User: What is the target, and where does the binder sit?

Reply: It is the UPF0235 protein COU77_04095 from Candidatus Peregrinibacteria, or possibly one domain of it. The site spans a helix, several strands and their neighbouring loops.

User: The target sequence is: MLQIFHQQLKDNGVVTFTVRVRPHASESRVTGFLDDGSVKIQLAAAAEGGKANREVTRFLAKEFDVPFGNIEMLSGKTNRVKVVRIRM
The starting design, an 89-residue minibinder, is: SSAESELEERYERTRILSKILISQMRSLIRDNLRESSNPRFKAELARIEREVDDYERKLGSAPPSDYRRLYNELSAVLVRLDRLVNANQ

Structure prediction before any mutation:
């Protein structure tokens, strides 16, 4: 599902996109895309902003095979939409 | 050649991702315009929306060699938009 973002990261050293998160899931995984191209992710974490942000960061670091510190997570006030920047 | 084909694929991928960023920014702007009654915040969103519209026009007329730069500039606008949203709502 994330192949276009993987390839962009490899080609340009950086990729930026939005994610929509759903907390309180039994496992963290990509569940699809919204019409605007935002990545839908369910999270095995509580909704509290710090916990959700750490889990999204952990999940994406594993998914993109980069260190945790290479992921910049900006949380919105609503916590539903998050801006992600991933660097190689 | 294989190298030329790879470059064309990279250009097209970067163009597609730029269009996705534009769509994501517009969605975020639309949602915040709908949810907020703060006129100063809404005016700032409208300014960023005009910036996004300008980038869409630039992307439509740019040579492929500019796509990486435009993508990076759009990414910075999205980060700035996110910071605005967090600071005001």
């Amino acid at each position: 599902m994330l192949q276009i973002f993987h390839q962009q990261l490899k080609d340009n050293g950086v990729v930026t996109f939005t994610v929509r998160v759903r907390p309180h899931a039994s496992e963290s995984r990509v569940t699809g895309f919204l019409d605007d191209g935002s990545v839908k992710i369910q999270l095995a974490a509580a909704a509290e902003g710090g916990k959700a942000n750490r889990e999204v960061t952990r999940f994406l670091a594993k998914e993109f095979d980069v260190p945790f510190g290479n992921i910049e997570m900006l949380s919105g006030k609503t916590n539903r939409v998050k801006v992600v920047r991933i660097r190689m | 050649s294989s190298a030329e084909s790879e470059l064309e694929e990279r250009y097209e991928r970067t163009r597609i991702l730029s269009k996705i960023l534009i769509s994501q920014m517009r969605s975020l702007i639309r949602d915040n315009l709908r949810e907020s009654s703060n006129p100063r915040f809404k005016a700032e969103l409208a300014r960023i929306e005009r910036e996004v519209d300008d980038y869409e026009r630039k992307l439509g007329s740019a040579p492929p060699s500019d796509y990486r730069r435009l993508y990076n500039e759009l990414s910075a606008v999205l980060v700035r938009l996110d910071r605005l949203v967090n600071a005001n709502q």
How are swaps in the binder judged?

Reply: Each trial is compared with the reference, the best design so far, which initially meets the target through helices 1 and 3. All structures and binding effects here are computed, not measured.

User: Claim: the L78F variant is a better predicted binder than the reference. Agree or disagree?

Reply: Disagree; it is predicted to bind far worse. The binder's L78, in helix 3, rests against target T18 and V83. With phenylalanine, no reliable complex emerges. The ring may be too bulky in these surroundings.

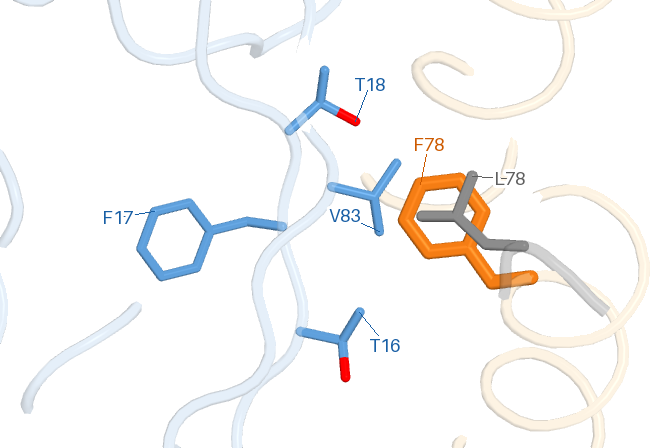
L78F near target T16, F17, T18 and V83, with the old side chain gray, the new one orange and target residues blue. Dashes in these pictures mark polar contacts in a single prediction; only those that persist from model to model count as bonds in the text.

User: True or false: D82S would boost predicted affinity.

Reply: True, predicted affinity goes up, and this becomes the reference. Both side chains touch target L74 and V83 from helix 3, so removing a charge beside these hydrophobic residues probably helps. Binder Y71 trades its hydrogen bond to the target's T16 backbone for contact with Q8.

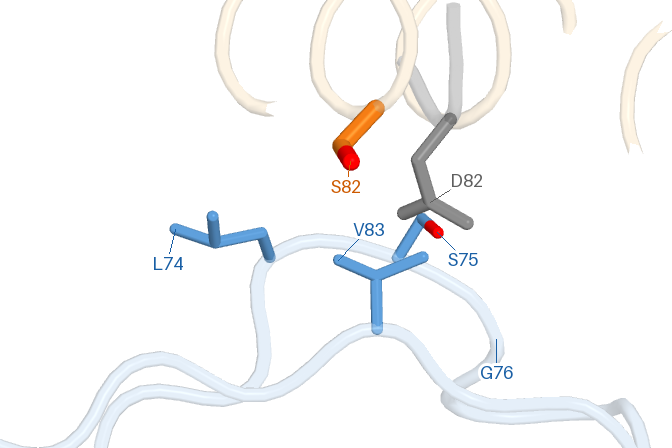
D82S beside target L74 and V83.

User: For predicted binding, is V79Q an upgrade or a downgrade?

Reply: Neither; a sideways move. Glutamine keeps valine's contact from helix 3 to target L74 and hydrogen-bonds to target R85. Binder S23 loses its bond to the target's D36 backbone, perhaps cancelling the gain.

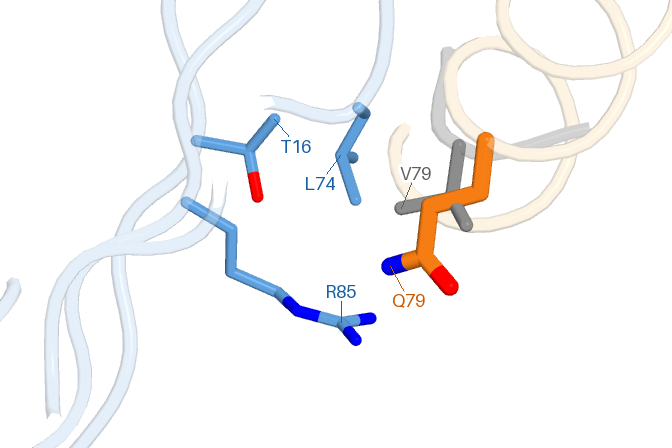
V79Q with target T16, L74 and R85.

User: Is predicted binding worse or better with E4A, I20M and Q89E together?

Reply: Neither; about unchanged. Binder position 4 stays off the interface. In helix 1, I20 only grazes target D36 and G37, whereas methionine reaches target F5. The terminal glutamate adds a hydrogen bond to target T78, but binder S23 again loses its bond.

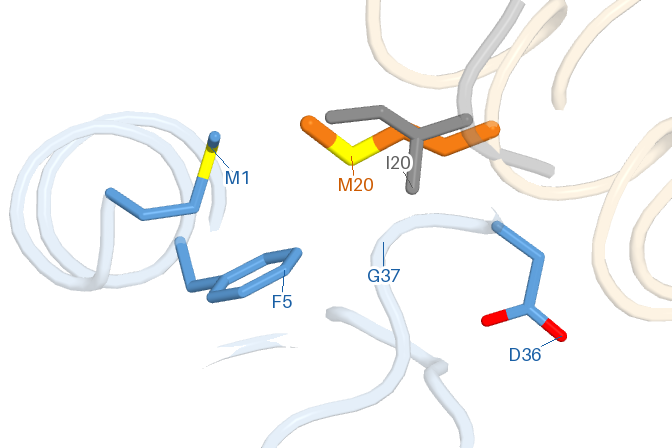
I20M among target M1, F5, D36 and G37.

User: What's the verdict on Q24R, L28M and V79Q?

Reply: Unfavourable, with much weaker predicted binding and no dependable placement of the binder. Its Q24, in helix 1, normally hydrogen-bonds to the target backbone at T18 and G37, while its L28 just brushes target V83. V79Q is neutral alone, so suspicion falls on the other swaps, which may crowd this area.

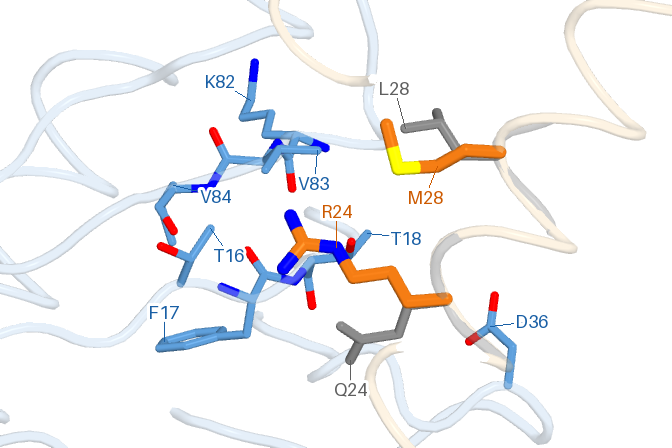
Q24R and L28M, laid onto the earlier design's pose, near target T18, D36 and V83.

User: Claim: S75D gives a better predicted binder than the reference. Agree or disagree?

Reply: Agree, it is predicted to bind far better and becomes the reference. The serine in helix 3 has no lasting contact. Aspartate hydrogen-bonds to target T16 and forms a salt bridge with target R85, apparently supplying a well-placed opposite charge. Binder I20 also meets target F5, and binder R68 bonds to target Q8.

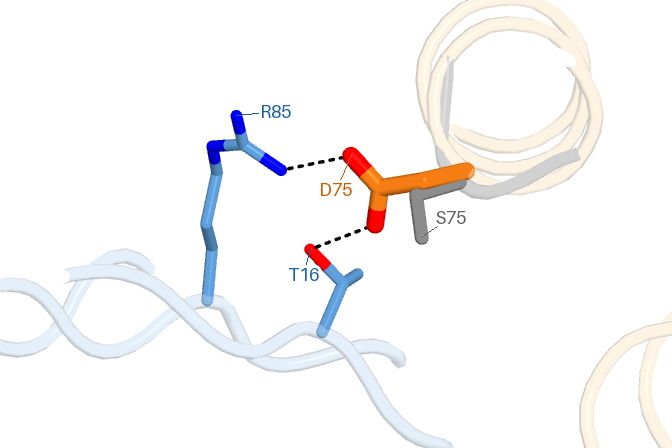
S75D facing target T16 and R85.

User: True or false: L17T would raise predicted affinity.

Reply: False; predicted affinity drops sharply. From helix 1, leucine nestles against I4, F5 and Q8 of the target's helix. The shorter, more polar threonine reaches only Q8, probably leaving the hydrophobic patch poorly covered.

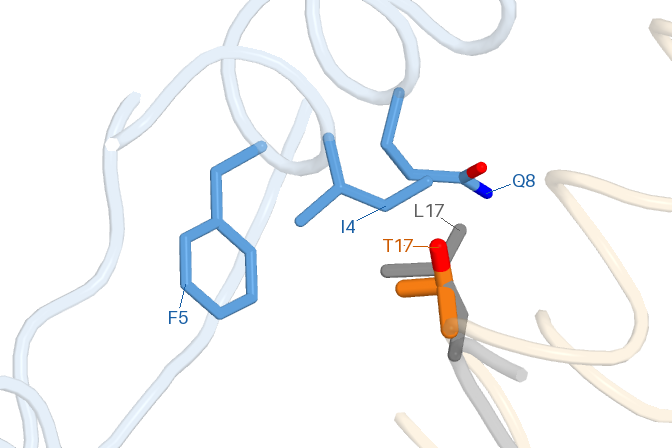
L17T opposite target I4, F5 and Q8.

User: Taken together, are R10M, L17F and D75N a predicted upgrade or downgrade?

Reply: A large downgrade. Methionine sits against target D11, which the arginine only skims. Phenylalanine keeps leucine's partners and adds target V15, but binder I20 loses target F5. Asparagine keeps the bond to target T16 without the R85 salt bridge. Lost charge or an ill-fitting ring could each be responsible.

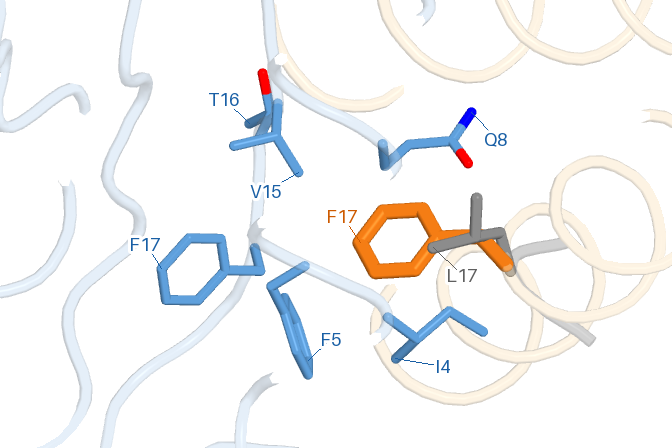
L17F among target I4, F5, Q8 and V15.

User: Is predicted binding worse or better with N86G?

Reply: Neither; essentially unchanged. The asparagine, late in helix 3, leans on target S75. Glycine gives up most of that, while binder Q89 gains a bond to the target's G76 backbone. This side chain seems dispensable.

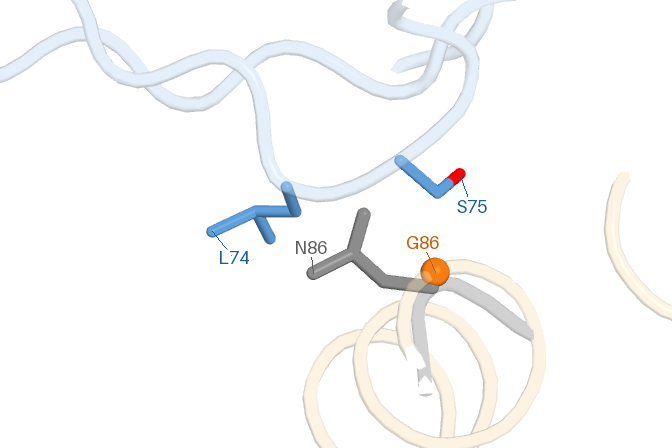
N86G near target L74 and S75.

User: What's the verdict on L17A, D75S and N86D?

Reply: Unfavourable, with far weaker predicted binding. Alanine loses target I4 and F5, and serine gives up the links to target T16 and R85. The new aspartate still touches target S75. The first two losses echo earlier trials, though their shares cannot be separated.

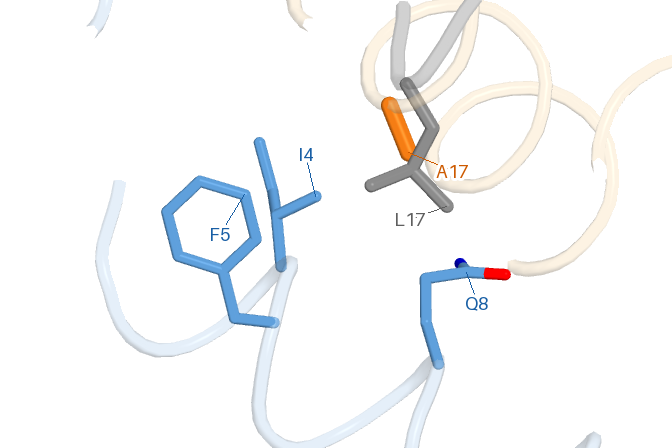
L17A opposite target I4, F5 and Q8.

User: Claim: M25S, L78F and S82A together beat the reference in predicted binding. Agree or disagree?

Reply: Agree, this variant is predicted to bind better and becomes the reference. Binder position 25 makes no lasting target contact either way. Phenylalanine keeps leucine's current partners, target T16 and V83, and adds target F17. Alanine suits target L74 and V83, retaining both. Binder Q24 gains hydrogen bonds to target T18 and the D36 backbone.

L78F alone fares badly in the starting design, so context evidently matters. Smaller neighbours at binder positions 25 and 82 might make room, or D75 might steady the complex; no single swap can take the credit.

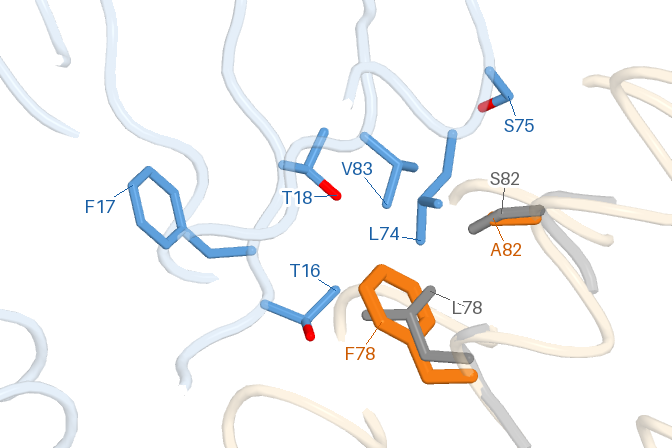
L78F and S82A against target T16, F17, L74 and V83.

User: True or false: S23E would boost predicted affinity.

Reply: False; predicted affinity stays level. Both side chains lie against target D36 from helix 1. Like charges might be expected to repel, and the contacts do not explain the tolerance.

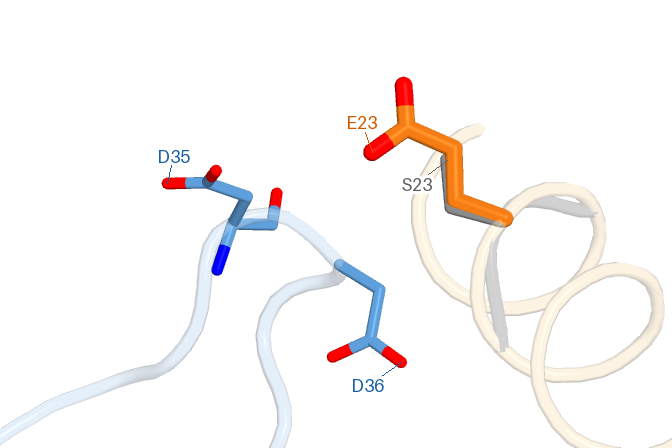
S23E beside target D35 and D36.

User: For predicted binding, is Q24T an upgrade or a downgrade?

Reply: Neither; about even. Threonine still touches target T18 and D36 but drops glutamine's hydrogen bonds. Binder S23 regains its bond to the D36 backbone, which may compensate.

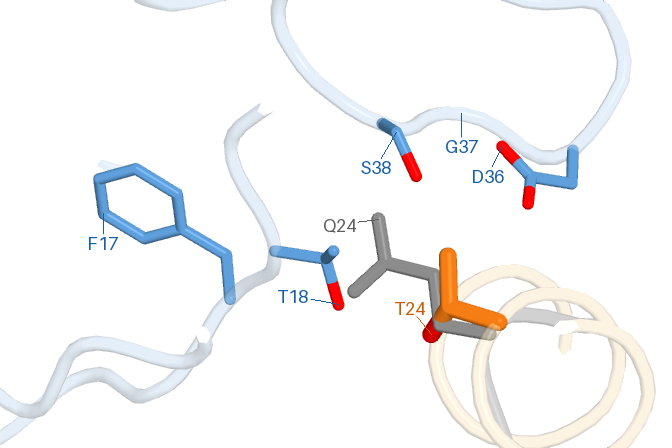
Q24T near target T18, D36 and G37.

User: Is predicted binding worse or better with Q24E, Y71E and A82L?

Reply: Much worse, and the model finds no trustworthy binding arrangement. Plausibly, glutamate at 24 is repelled by target D36, losing the helix 3 tyrosine uncovers target Q8, or leucine crowds target L74 and V83. The trial cannot tell these apart.

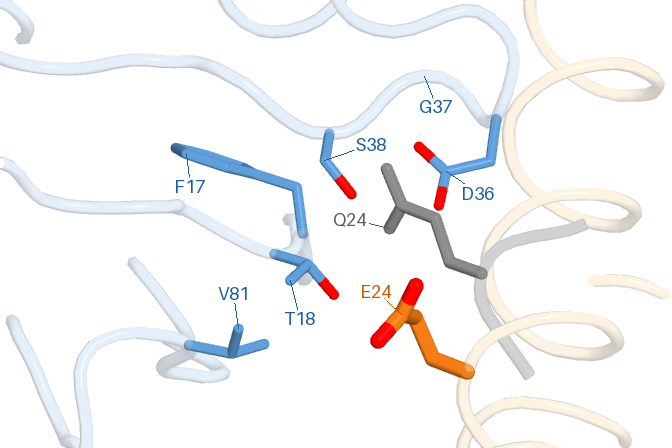
Q24E near target T18, D36 and G37.

User: What's the verdict on R13N, S23Y and Q24N?

Reply: Neutral. Predicted binding hardly moves. In helix 1, N13 keeps target I4 but loses arginine's contact with Q7 and salt bridge with D11. Tyrosine takes serine's place against target D36. Binder N24 preserves the hydrogen bonds to target T18 and D36, as suits a shorter amide.

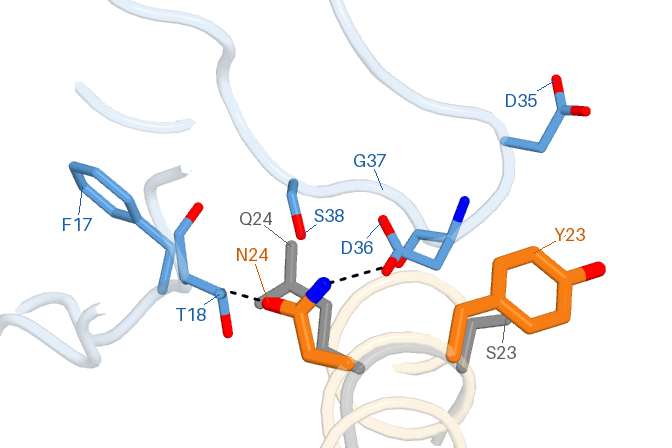
Q24N and S23Y around target T18, D35 and D36.

User: Claim: L17Y, A82Q and R83Y make a better predicted binder. Agree or disagree?

Reply: Disagree; predicted binding is far worse. Binder Y17 hydrogen-bonds to target Q8 and D11 but leaves F5, while binder I16 and I20 lose target I4 and F5, respectively. Glutamine keeps alanine's partners and bonds to target S75. R83Y removes a salt bridge from helix 3 to target E72. The new hydrogen bonds apparently cannot repay the losses.

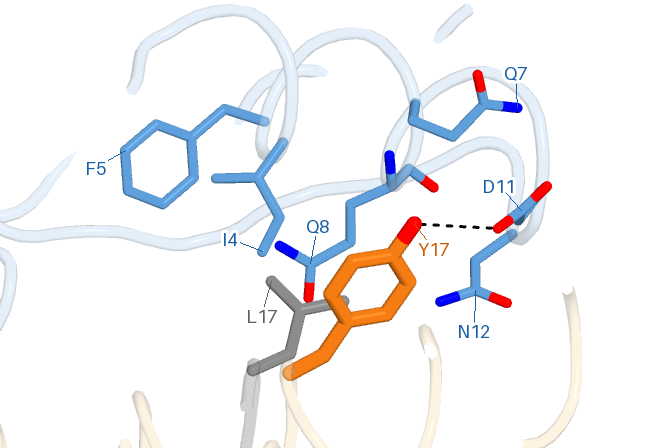
L17Y among target I4, F5, Q8 and D11.

User: True or false: R68K would lift predicted affinity.

Reply: False; predicted affinity holds steady. Arginine in helix 3 hydrogen-bonds to target Q8, while lysine merely brushes target N12. That bond seems to contribute little.

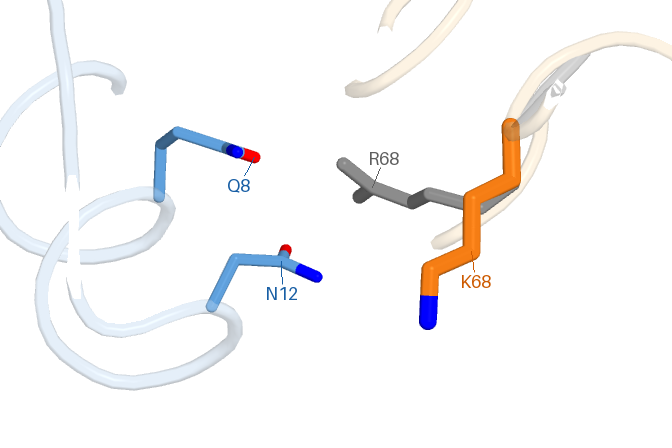
R68K near target Q8 and N12.

User: Is Q89R a predicted upgrade or downgrade?

Reply: Neither; a sideways step. The terminal glutamine only skims the target's G76, K77 and T78 loop, and arginine makes no persistent contact, so little is at stake.

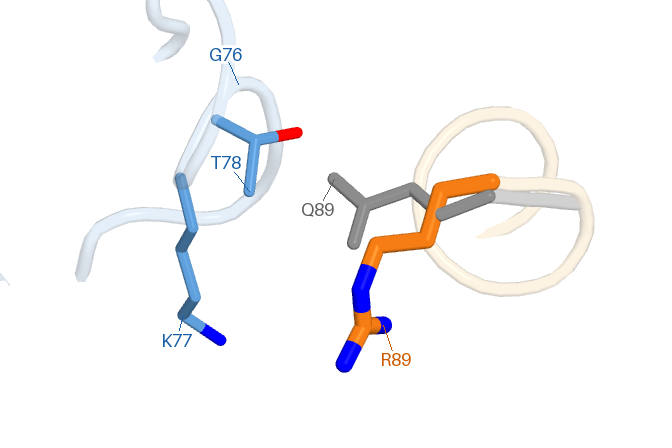
Q89R near target G76, K77 and T78.

User: Is predicted binding worse or better with I16V?

Reply: Neither; about the same. Valine is slightly smaller but still reaches target I4 from helix 1, which appears sufficient.

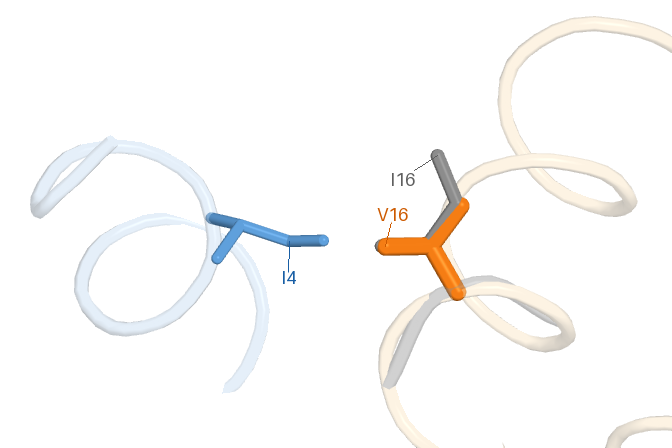
I16V beside target I4.

User: Which design comes out best overall?

Reply: The one carrying M25S, S75D, L78F and D82A, the last reached by way of serine. It is predicted to bind far better than the start, with a confidently modelled interface.

Its sequence is: SSAESELEERYERTRILSKILISQSRSLIRDNLRESSNPRFKAELARIEREVDDYERKLGSAPPSDYRRLYNELDAVFVRLARLVNANQ

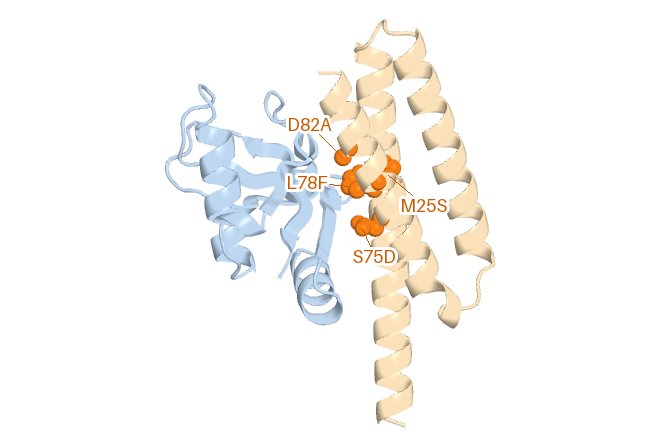
The final complex, with the target pale blue, the binder pale orange and side chains that differ from the start as orange spheres.

User: What does this target want from a binder?

Reply: The predictions favour leucine at binder position 17, covering target I4 and F5 alongside binder I16 and I20, and aspartate at 75, pairing with target T16 and R85. They favour a small, uncharged residue at 82 against target L74 and V83. Position 78 suits a hydrophobic side chain, with phenylalanine succeeding only alongside other swaps. At 24, neutral polar glutamine, asparagine or threonine all fit by target T18 and D36. Binder positions 16, 23, 68, 79, 86 and 89 tolerate the swaps tried.

Above all, the predictions argue against replacing binder L17. They also suggest avoiding charge at 24, bulk at 82 and removal of the charge at 75, though the setbacks there all involve several swaps at once.